Review of a minibinder against a Phycisphaerae ribosome hibernation promoting factor

The target is ribosome hibernation promoting factor from Phycisphaerae, or possibly one domain of it: MQIIVTGRHVELTDAIEQYAIKRCDHLEKYREHLQSIEVVLDKAKIEFDVEVKIDVPHHSMFVGRAAHEDLYAGIDQAIDKVDRQLHDWKEKLQSHK

The starting design is an 85-residue minibinder: MDEEKLKKVLEIAKKNGIERFKGMSFPAFKKRYGGLKSLEDVVEAMFKDHEEFIEILKDEEFRKKKLKEAREQFPEVMKEVKELE

Folding the sequences together gives this model.
Amino acid sequence: MQIIVTGRHVELTDAIEQYAIKRCDHLEKYREHLQSIEVVLDKAKIEFDVEVKIDVPHHSMFVGRAAHEDLYAGIDQAIDKVDRQLHDWKEKLQSHK
Amino acid sequence: MDEEKLKKVLEIAKKNGIERFKGMSFPAFKKRYGGLKSLEDVVEAMFKDHEEFIEILKDEEFRKKKLKEAREQFPEVMKEVKELE
């Protein structure tokens, strides 16, 4: 499982990158299904835009987006959104209907 | 609490490289700390949050370095903030 952190109009510091990578540990329970996770960090006027893209082999990409005035809260929210999508998808995989 | 002084406190944190606040815009900062009774209380709460943030980072060596830096930065940031009063 490869994790890529990209900053666009945000200076990508070691702390920001490590925080993003640490929060991706929340998705480790889906590891067997995931090829890569990309976290894209951007800033508009007063909000930070976070996009988390999950590459799953033979499936459309899962995407979670959040905008927040606190970058770290934005990362948390975007990760939660993809976690919910992956959870629902995994439930359907385990279902016989 | 004086909004202009509170904004300057955030600027001081960013200038001093306090990692927790590099990713924070002033509206979020005001929401989190604006209800406290003094600028000194704000700095104390800021560094408590900063140390908690450091503790969740992935790399142990980086965490140790940043915690040491935070302890050294606290009195300097507090001194700068007291000068706003």

The site has two parts. A target helix bearing Asp14, Ala15, Gln18 and Tyr19 meets binder Phe53, Ile56, Leu57 and Phe62. Beside it, the target stretch from Glu69 to Tyr72 meets a binder loop that includes Glu19, Arg20, Gly23 and Ser25. All structures and outcomes here are computed predictions, untested by experiment. Each design is made from the best so far, called the incumbent, and compared with it.

The binder is first altered by mutating phenylalanine 53 to arginine, and its predicted grip is greatly loosened. Phe53 lies against target Ala15, Tyr19 and Tyr72, whereas the mutant cannot be placed reliably. That largely nonpolar patch probably suits a ring better than a charge.

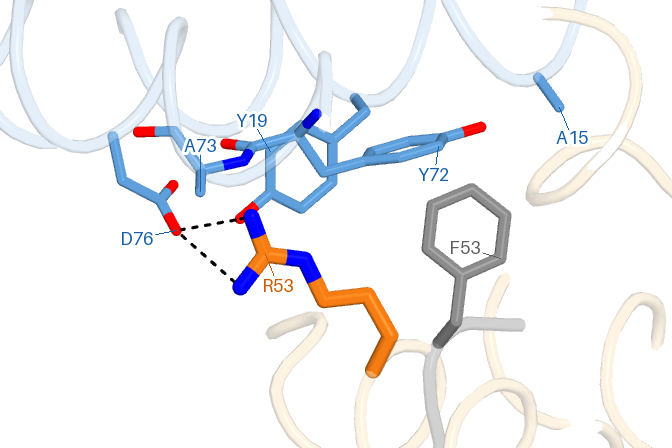
Phenylalanine 53 to arginine, with the old side chain gray, the new one orange, and target residues including Ala15, Tyr19 and Tyr72 blue. Here and below, any dashes link polar atoms that lie close in one sampled model; some don't hold up in repeat predictions, and the text doesn't count them.

Owing to methionine 24 to leucine and isoleucine 56 to valine, the modelled complex weakens. Met24 only grazes target Phe48, Glu69 and Asp70, while Leu24 rests on Asp70. Val56 still meets target Tyr19, as isoleucine does. These contacts do not explain the loss, and neither mutation can be blamed alone.

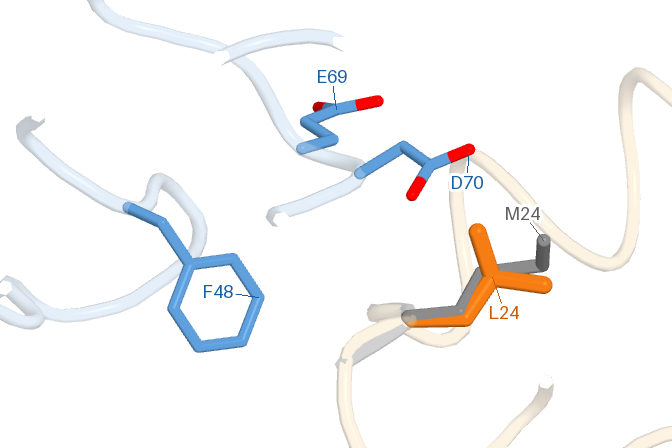
Methionine 24 to leucine, beside target Phe48, Glu69 and Asp70.

Introducing asparagine 16 to arginine and arginine 20 to phenylalanine leaves predicted affinity about unchanged. Binder position 16 has no lasting contact in either form. Phe20 gives up the salt bridge to target Asp70, but stays against Tyr72 and adds a backbone hydrogen bond to it. Gains and losses may cancel, and neither mutation is kept.

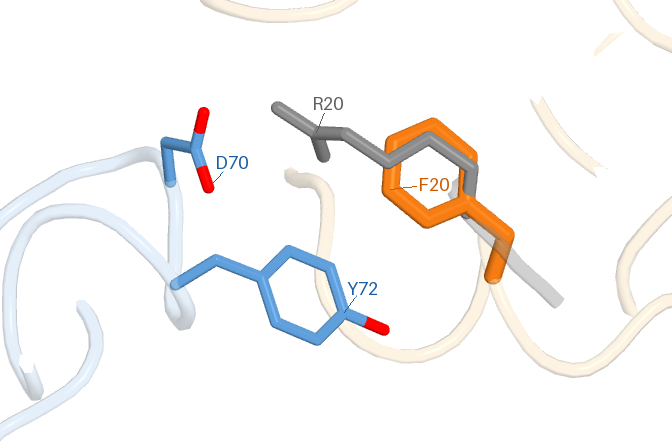
Arginine 20 to phenylalanine, beside target Asp70 and Tyr72.

Applied to this binder, phenylalanine 62 to tyrosine is predicted to be roughly neutral. Either ring, on the binder's fourth helix, covers target Asp14, Ala15 and Gln18. Tyrosine adds a hydrogen bond to the Ala15 backbone without evident benefit, so Phe62 stays.

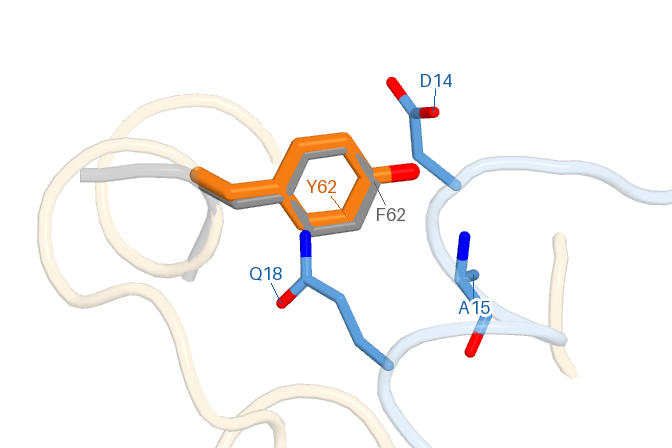
Phenylalanine 62 to tyrosine, beside target Asp14, Ala15 and Gln18.

In predicted binding, lysine 22 to methionine is a large step backward from the incumbent. Lys22, in the binder loop, only brushes target Thr13 and Phe48, yet the mutant has no dependable bound arrangement. Such light contacts do not account for the result.

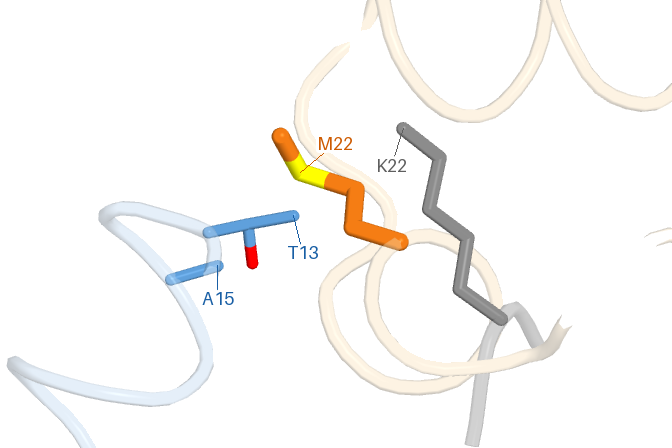
Lysine 22 to methionine, near target Thr13 and Ala15.

Following lysine 22 to histidine and leucine 57 to phenylalanine, the binder is expected to bind far more weakly. Leu57 normally nestles among target Ala15, Gln18 and Tyr19, but this design yields no convincing complex. A ring might crowd that spot, though replacing Lys22 could be enough by itself.

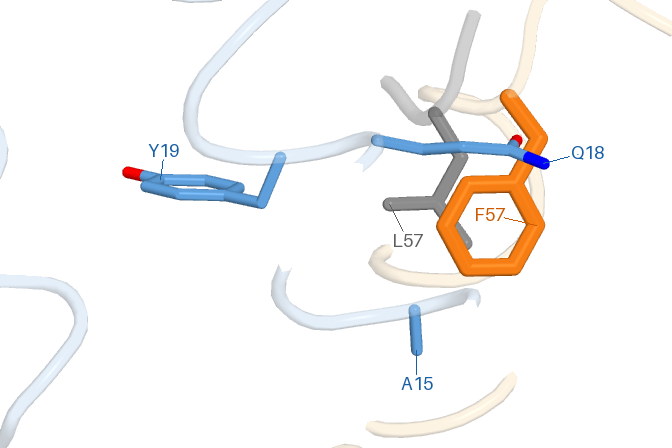
Leucine 57 to phenylalanine, beside target Ala15, Gln18 and Tyr19.

The binder is altered by glycine 23 to aspartate, which sharply loosens its computed grip. Gly23 forms a backbone-to-backbone hydrogen bond with target Leu71, and with aspartate the binder's placement becomes uncertain. So close an approach may leave little room for a side chain.

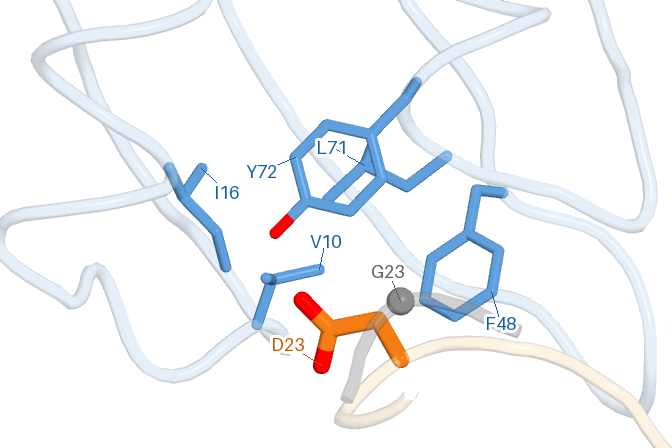
Glycine 23 to aspartate, laid onto the earlier design's pose near target Ile16, Phe48 and Leu71.

Owing to phenylalanine 62 to glutamate, the predicted complex weakens severely. The ring's contacts with target Asp14, Ala15 and Gln18 give way to no reliable interface. Losing a broad packing surface is a likely cause, perhaps compounded by repulsion from Asp14.

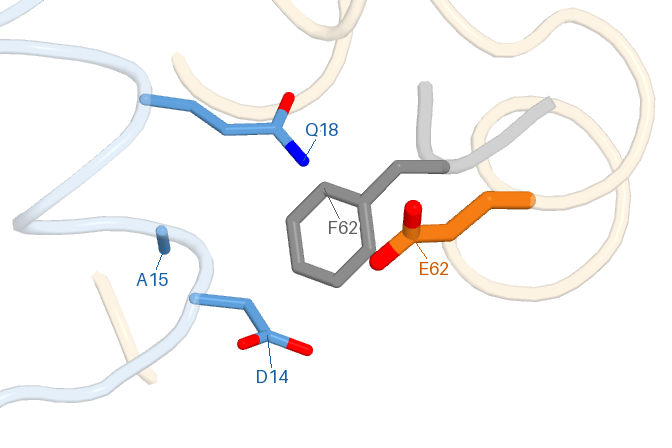
Phenylalanine 62 to glutamate, beside target Asp14, Ala15 and Gln18.

Introducing isoleucine 56 to arginine greatly increases predicted affinity, and this design becomes the incumbent. Both residues lean on target Tyr19 from the binder's third helix. Elsewhere, binder Glu19 and Lys22 engage target Thr13 and binder Lys58 meets target Gln18, while binder Arg20 leaves target Tyr72. Arginine may lie well along the tyrosine ring with its charge exposed to water, although the gain could also reflect these wider adjustments.

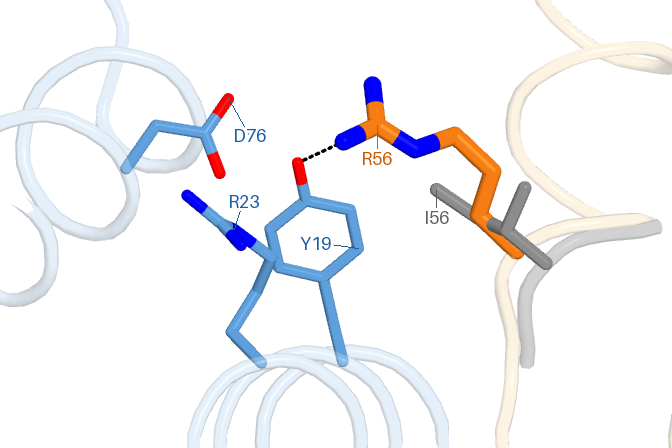
Isoleucine 56 to arginine, near target Tyr19, Arg23 and Asp76.

Applied to the Arg56 incumbent, alanine 28 to arginine is predicted to be highly detrimental. Either residue touches target Glu69 from the binder's second helix, but arginine forms no salt bridge, and neighbouring Pro27 loses its own contact with Glu69. The added bulk probably disturbs a close fit.

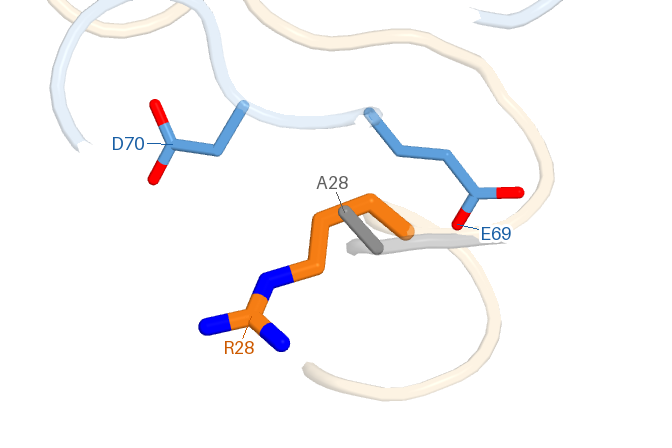
Alanine 28 to arginine, beside target Glu69 and Asp70.

In computed binding, phenylalanine 62 to valine falls far behind the incumbent. Without the ring over target Asp14, Ala15 and Gln18, no trustworthy placement emerges. Being nonpolar is apparently not enough here, and valine may be too short to span the patch.

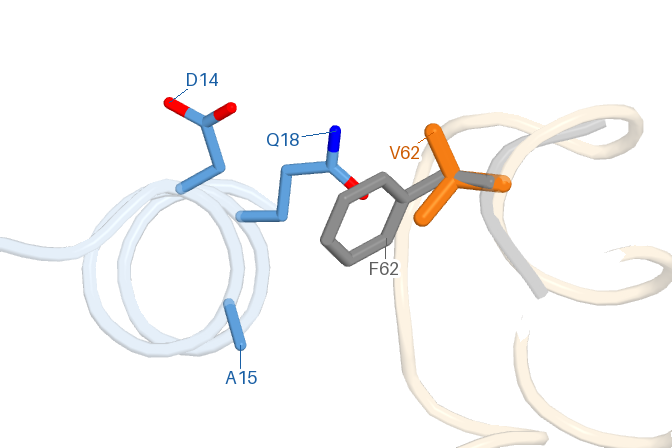
Phenylalanine 62 to valine, beside target Asp14, Ala15 and Gln18.

Following glycine 23 to arginine, the binder is predicted to bind much more weakly. Arg23 keeps the backbone bond to target Leu71, touches Ile16, Phe48 and Leu71, and hydrogen bonds to the Glu11 backbone. However, binder Lys22 and Ser25 lose their packing against target Thr13 and Ile46 respectively. As with aspartate, fitting in a side chain seems to cost more than any new contacts return.

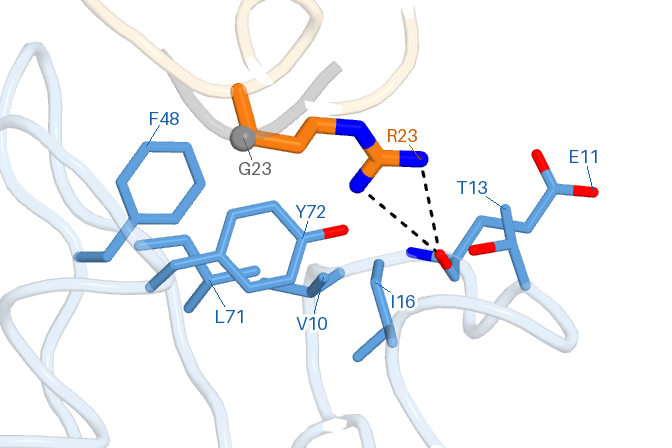
Glycine 23 to arginine, among target Glu11, Ile16, Phe48 and Leu71.

The binder is altered by phenylalanine 62 to threonine, and its modelled grip is much looser. The packing against target Asp14, Ala15 and Gln18 is replaced by no well-defined complex. Since only tyrosine substitutes without loss, this position appears to need a large aromatic face.

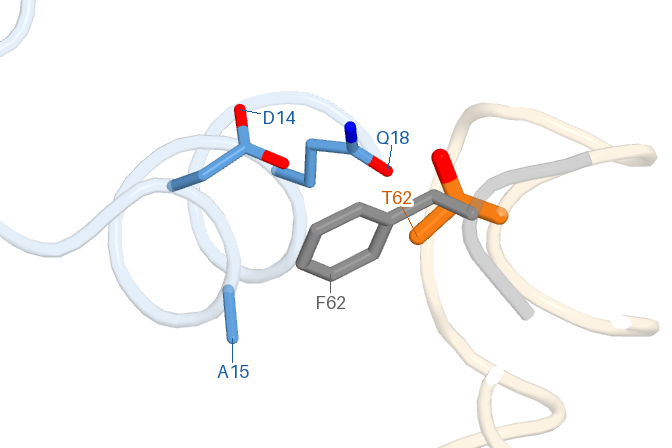
Phenylalanine 62 to threonine, beside target Asp14, Ala15 and Gln18.

Owing to glutamate 19 to leucine and arginine 20 to alanine, the computed complex weakens greatly. In the incumbent, Glu19 touches target Thr13 and Ala15 and hydrogen bonds to Thr13 and, through its backbone, Tyr72. Arg20 pairs with target Asp70. The mutant cannot be positioned with confidence, plausibly for lack of these polar side chains, but the two effects cannot be separated.

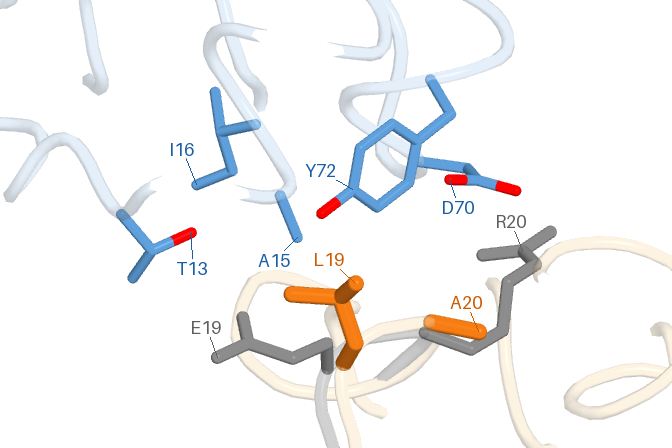
Glutamate 19 to leucine and arginine 20 to alanine, laid onto the earlier design's pose near target Thr13, Ala15, Asp70 and Tyr72.

Introducing glutamate 19 to aspartate and serine 25 to phenylalanine increases predicted affinity, and both join Arg56 in the new incumbent. Asp19 retains only the contact with target Ala15. Phe25 loses serine's hydrogen bond to the target Ile46 backbone but keeps the backbone pairing with Glu69, and spreads across Lys43, Lys45, Ile46, Glu47, Phe48 and Glu69. This wider packing is a plausible source of the gain, though the paired change does not establish it.

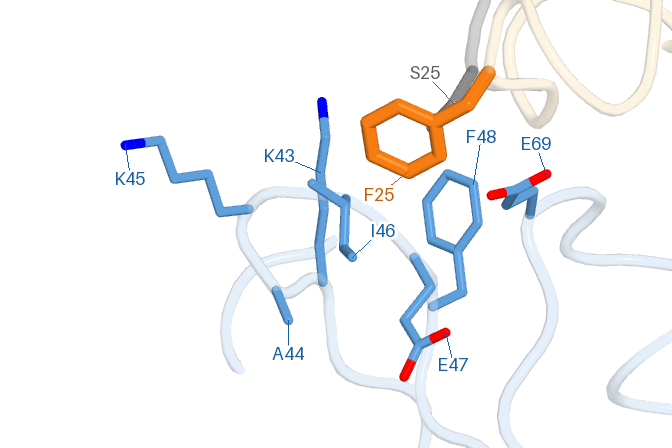
Serine 25 to phenylalanine, beside target Lys43 through Phe48 and Glu69.

Applied to this incumbent, leucine 57 to valine is predicted to be very harmful to binding. Leucine reaches target Ala15, Gln18 and Tyr19, whereas valine reaches only Gln18. Binder Arg56 also parts from target Tyr19, and binder Lys58 from target Gln18. Leucine's length therefore seems to help seat this whole segment on the target helix.

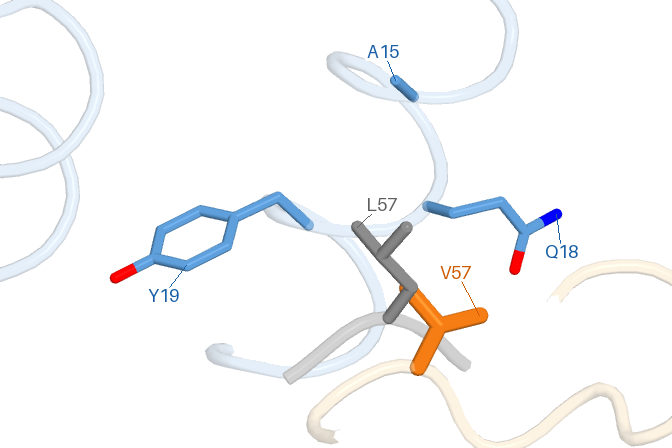
Leucine 57 to valine, beside target Ala15, Gln18 and Tyr19.

In predicted binding, phenylalanine 25 to glycine is a major step back from the incumbent. The backbone bond to target Glu69 survives, but the packing against Glu69, Lys43 and Lys45 through Phe48 disappears. This single mutation suggests that the ring itself contributes substantially, beyond what the backbone provides.

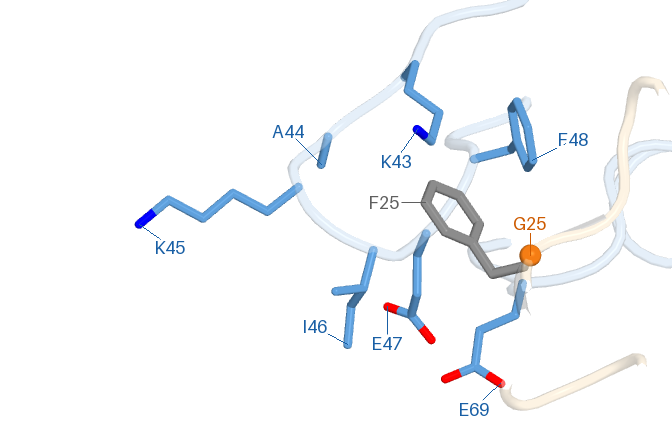
Phenylalanine 25 to glycine, beside target Lys43 through Phe48 and Glu69.

Following aspartate 19 to tryptophan, the binder is expected to bind far more weakly. Asp19 touches only target Ala15, yet the mutant finds no credible seat. Together with the earlier design containing Leu19, this hints that the position prefers an acidic side chain to a hydrophobic one.

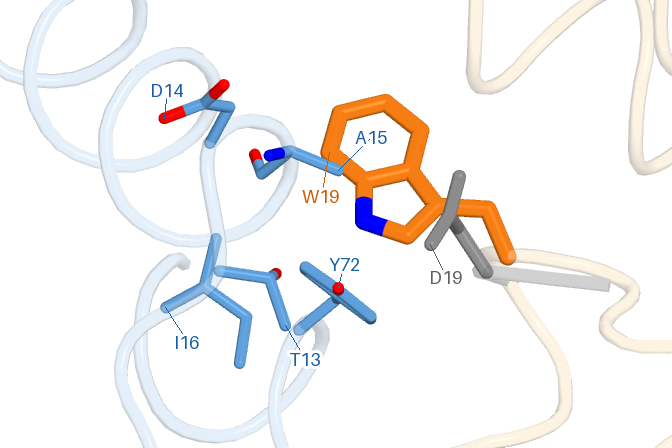
Aspartate 19 to tryptophan, laid onto the earlier design's pose near target Thr13, Ala15 and Tyr72.

The best design overall, predicted to bind far better than the start, carries glutamate 19 to aspartate, serine 25 to phenylalanine and isoleucine 56 to arginine: MDEEKLKKVLEIAKKNGIDRFKGMFFPAFKKRYGGLKSLEDVVEAMFKDHEEFIERLKDEEFRKKKLKEAREQFPEVMKEVKELE

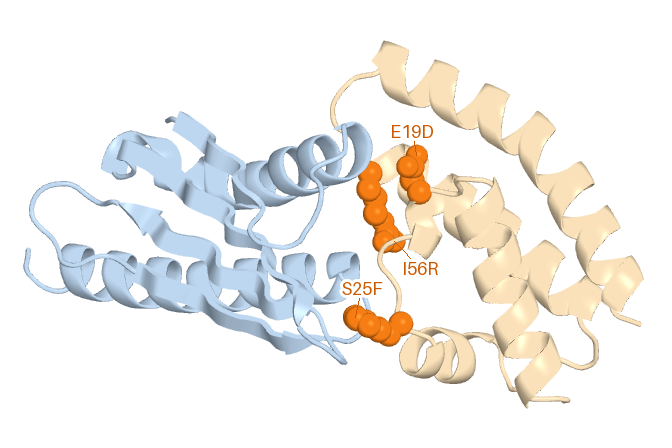
The whole final complex, with the target pale blue, the binder pale orange and side chains that differ from the start as orange spheres.

Against the target helix, the predictions favor broad side chains with enough reach. They favor phenylalanine at binder position 53 against target Tyr19 and Tyr72, arginine at 56 along Tyr19, leucine at 57 across Ala15, Gln18 and Tyr19, and phenylalanine or tyrosine at 62 over Asp14, Ala15 and Gln18. Binder Lys58 adds a salt bridge to target Asp25, though its worth is untested.

In the binder loop, they favor glycine at 23 and phenylalanine at 25, whose backbones pair with target Leu71 and Glu69 while the ring covers the target loop around Ile46. They also favor an acidic residue at binder position 19, lysine at 22 for reasons that remain unclear, and a small residue at nearby 28. The salt bridge from binder Arg20 to target Asp70 persists but may be replaceable. The changes to avoid are arginine at 28 or 53, a charged side chain at 23, tryptophan at 19, a shorter residue at 57, and loss of the ring at 25 or 62.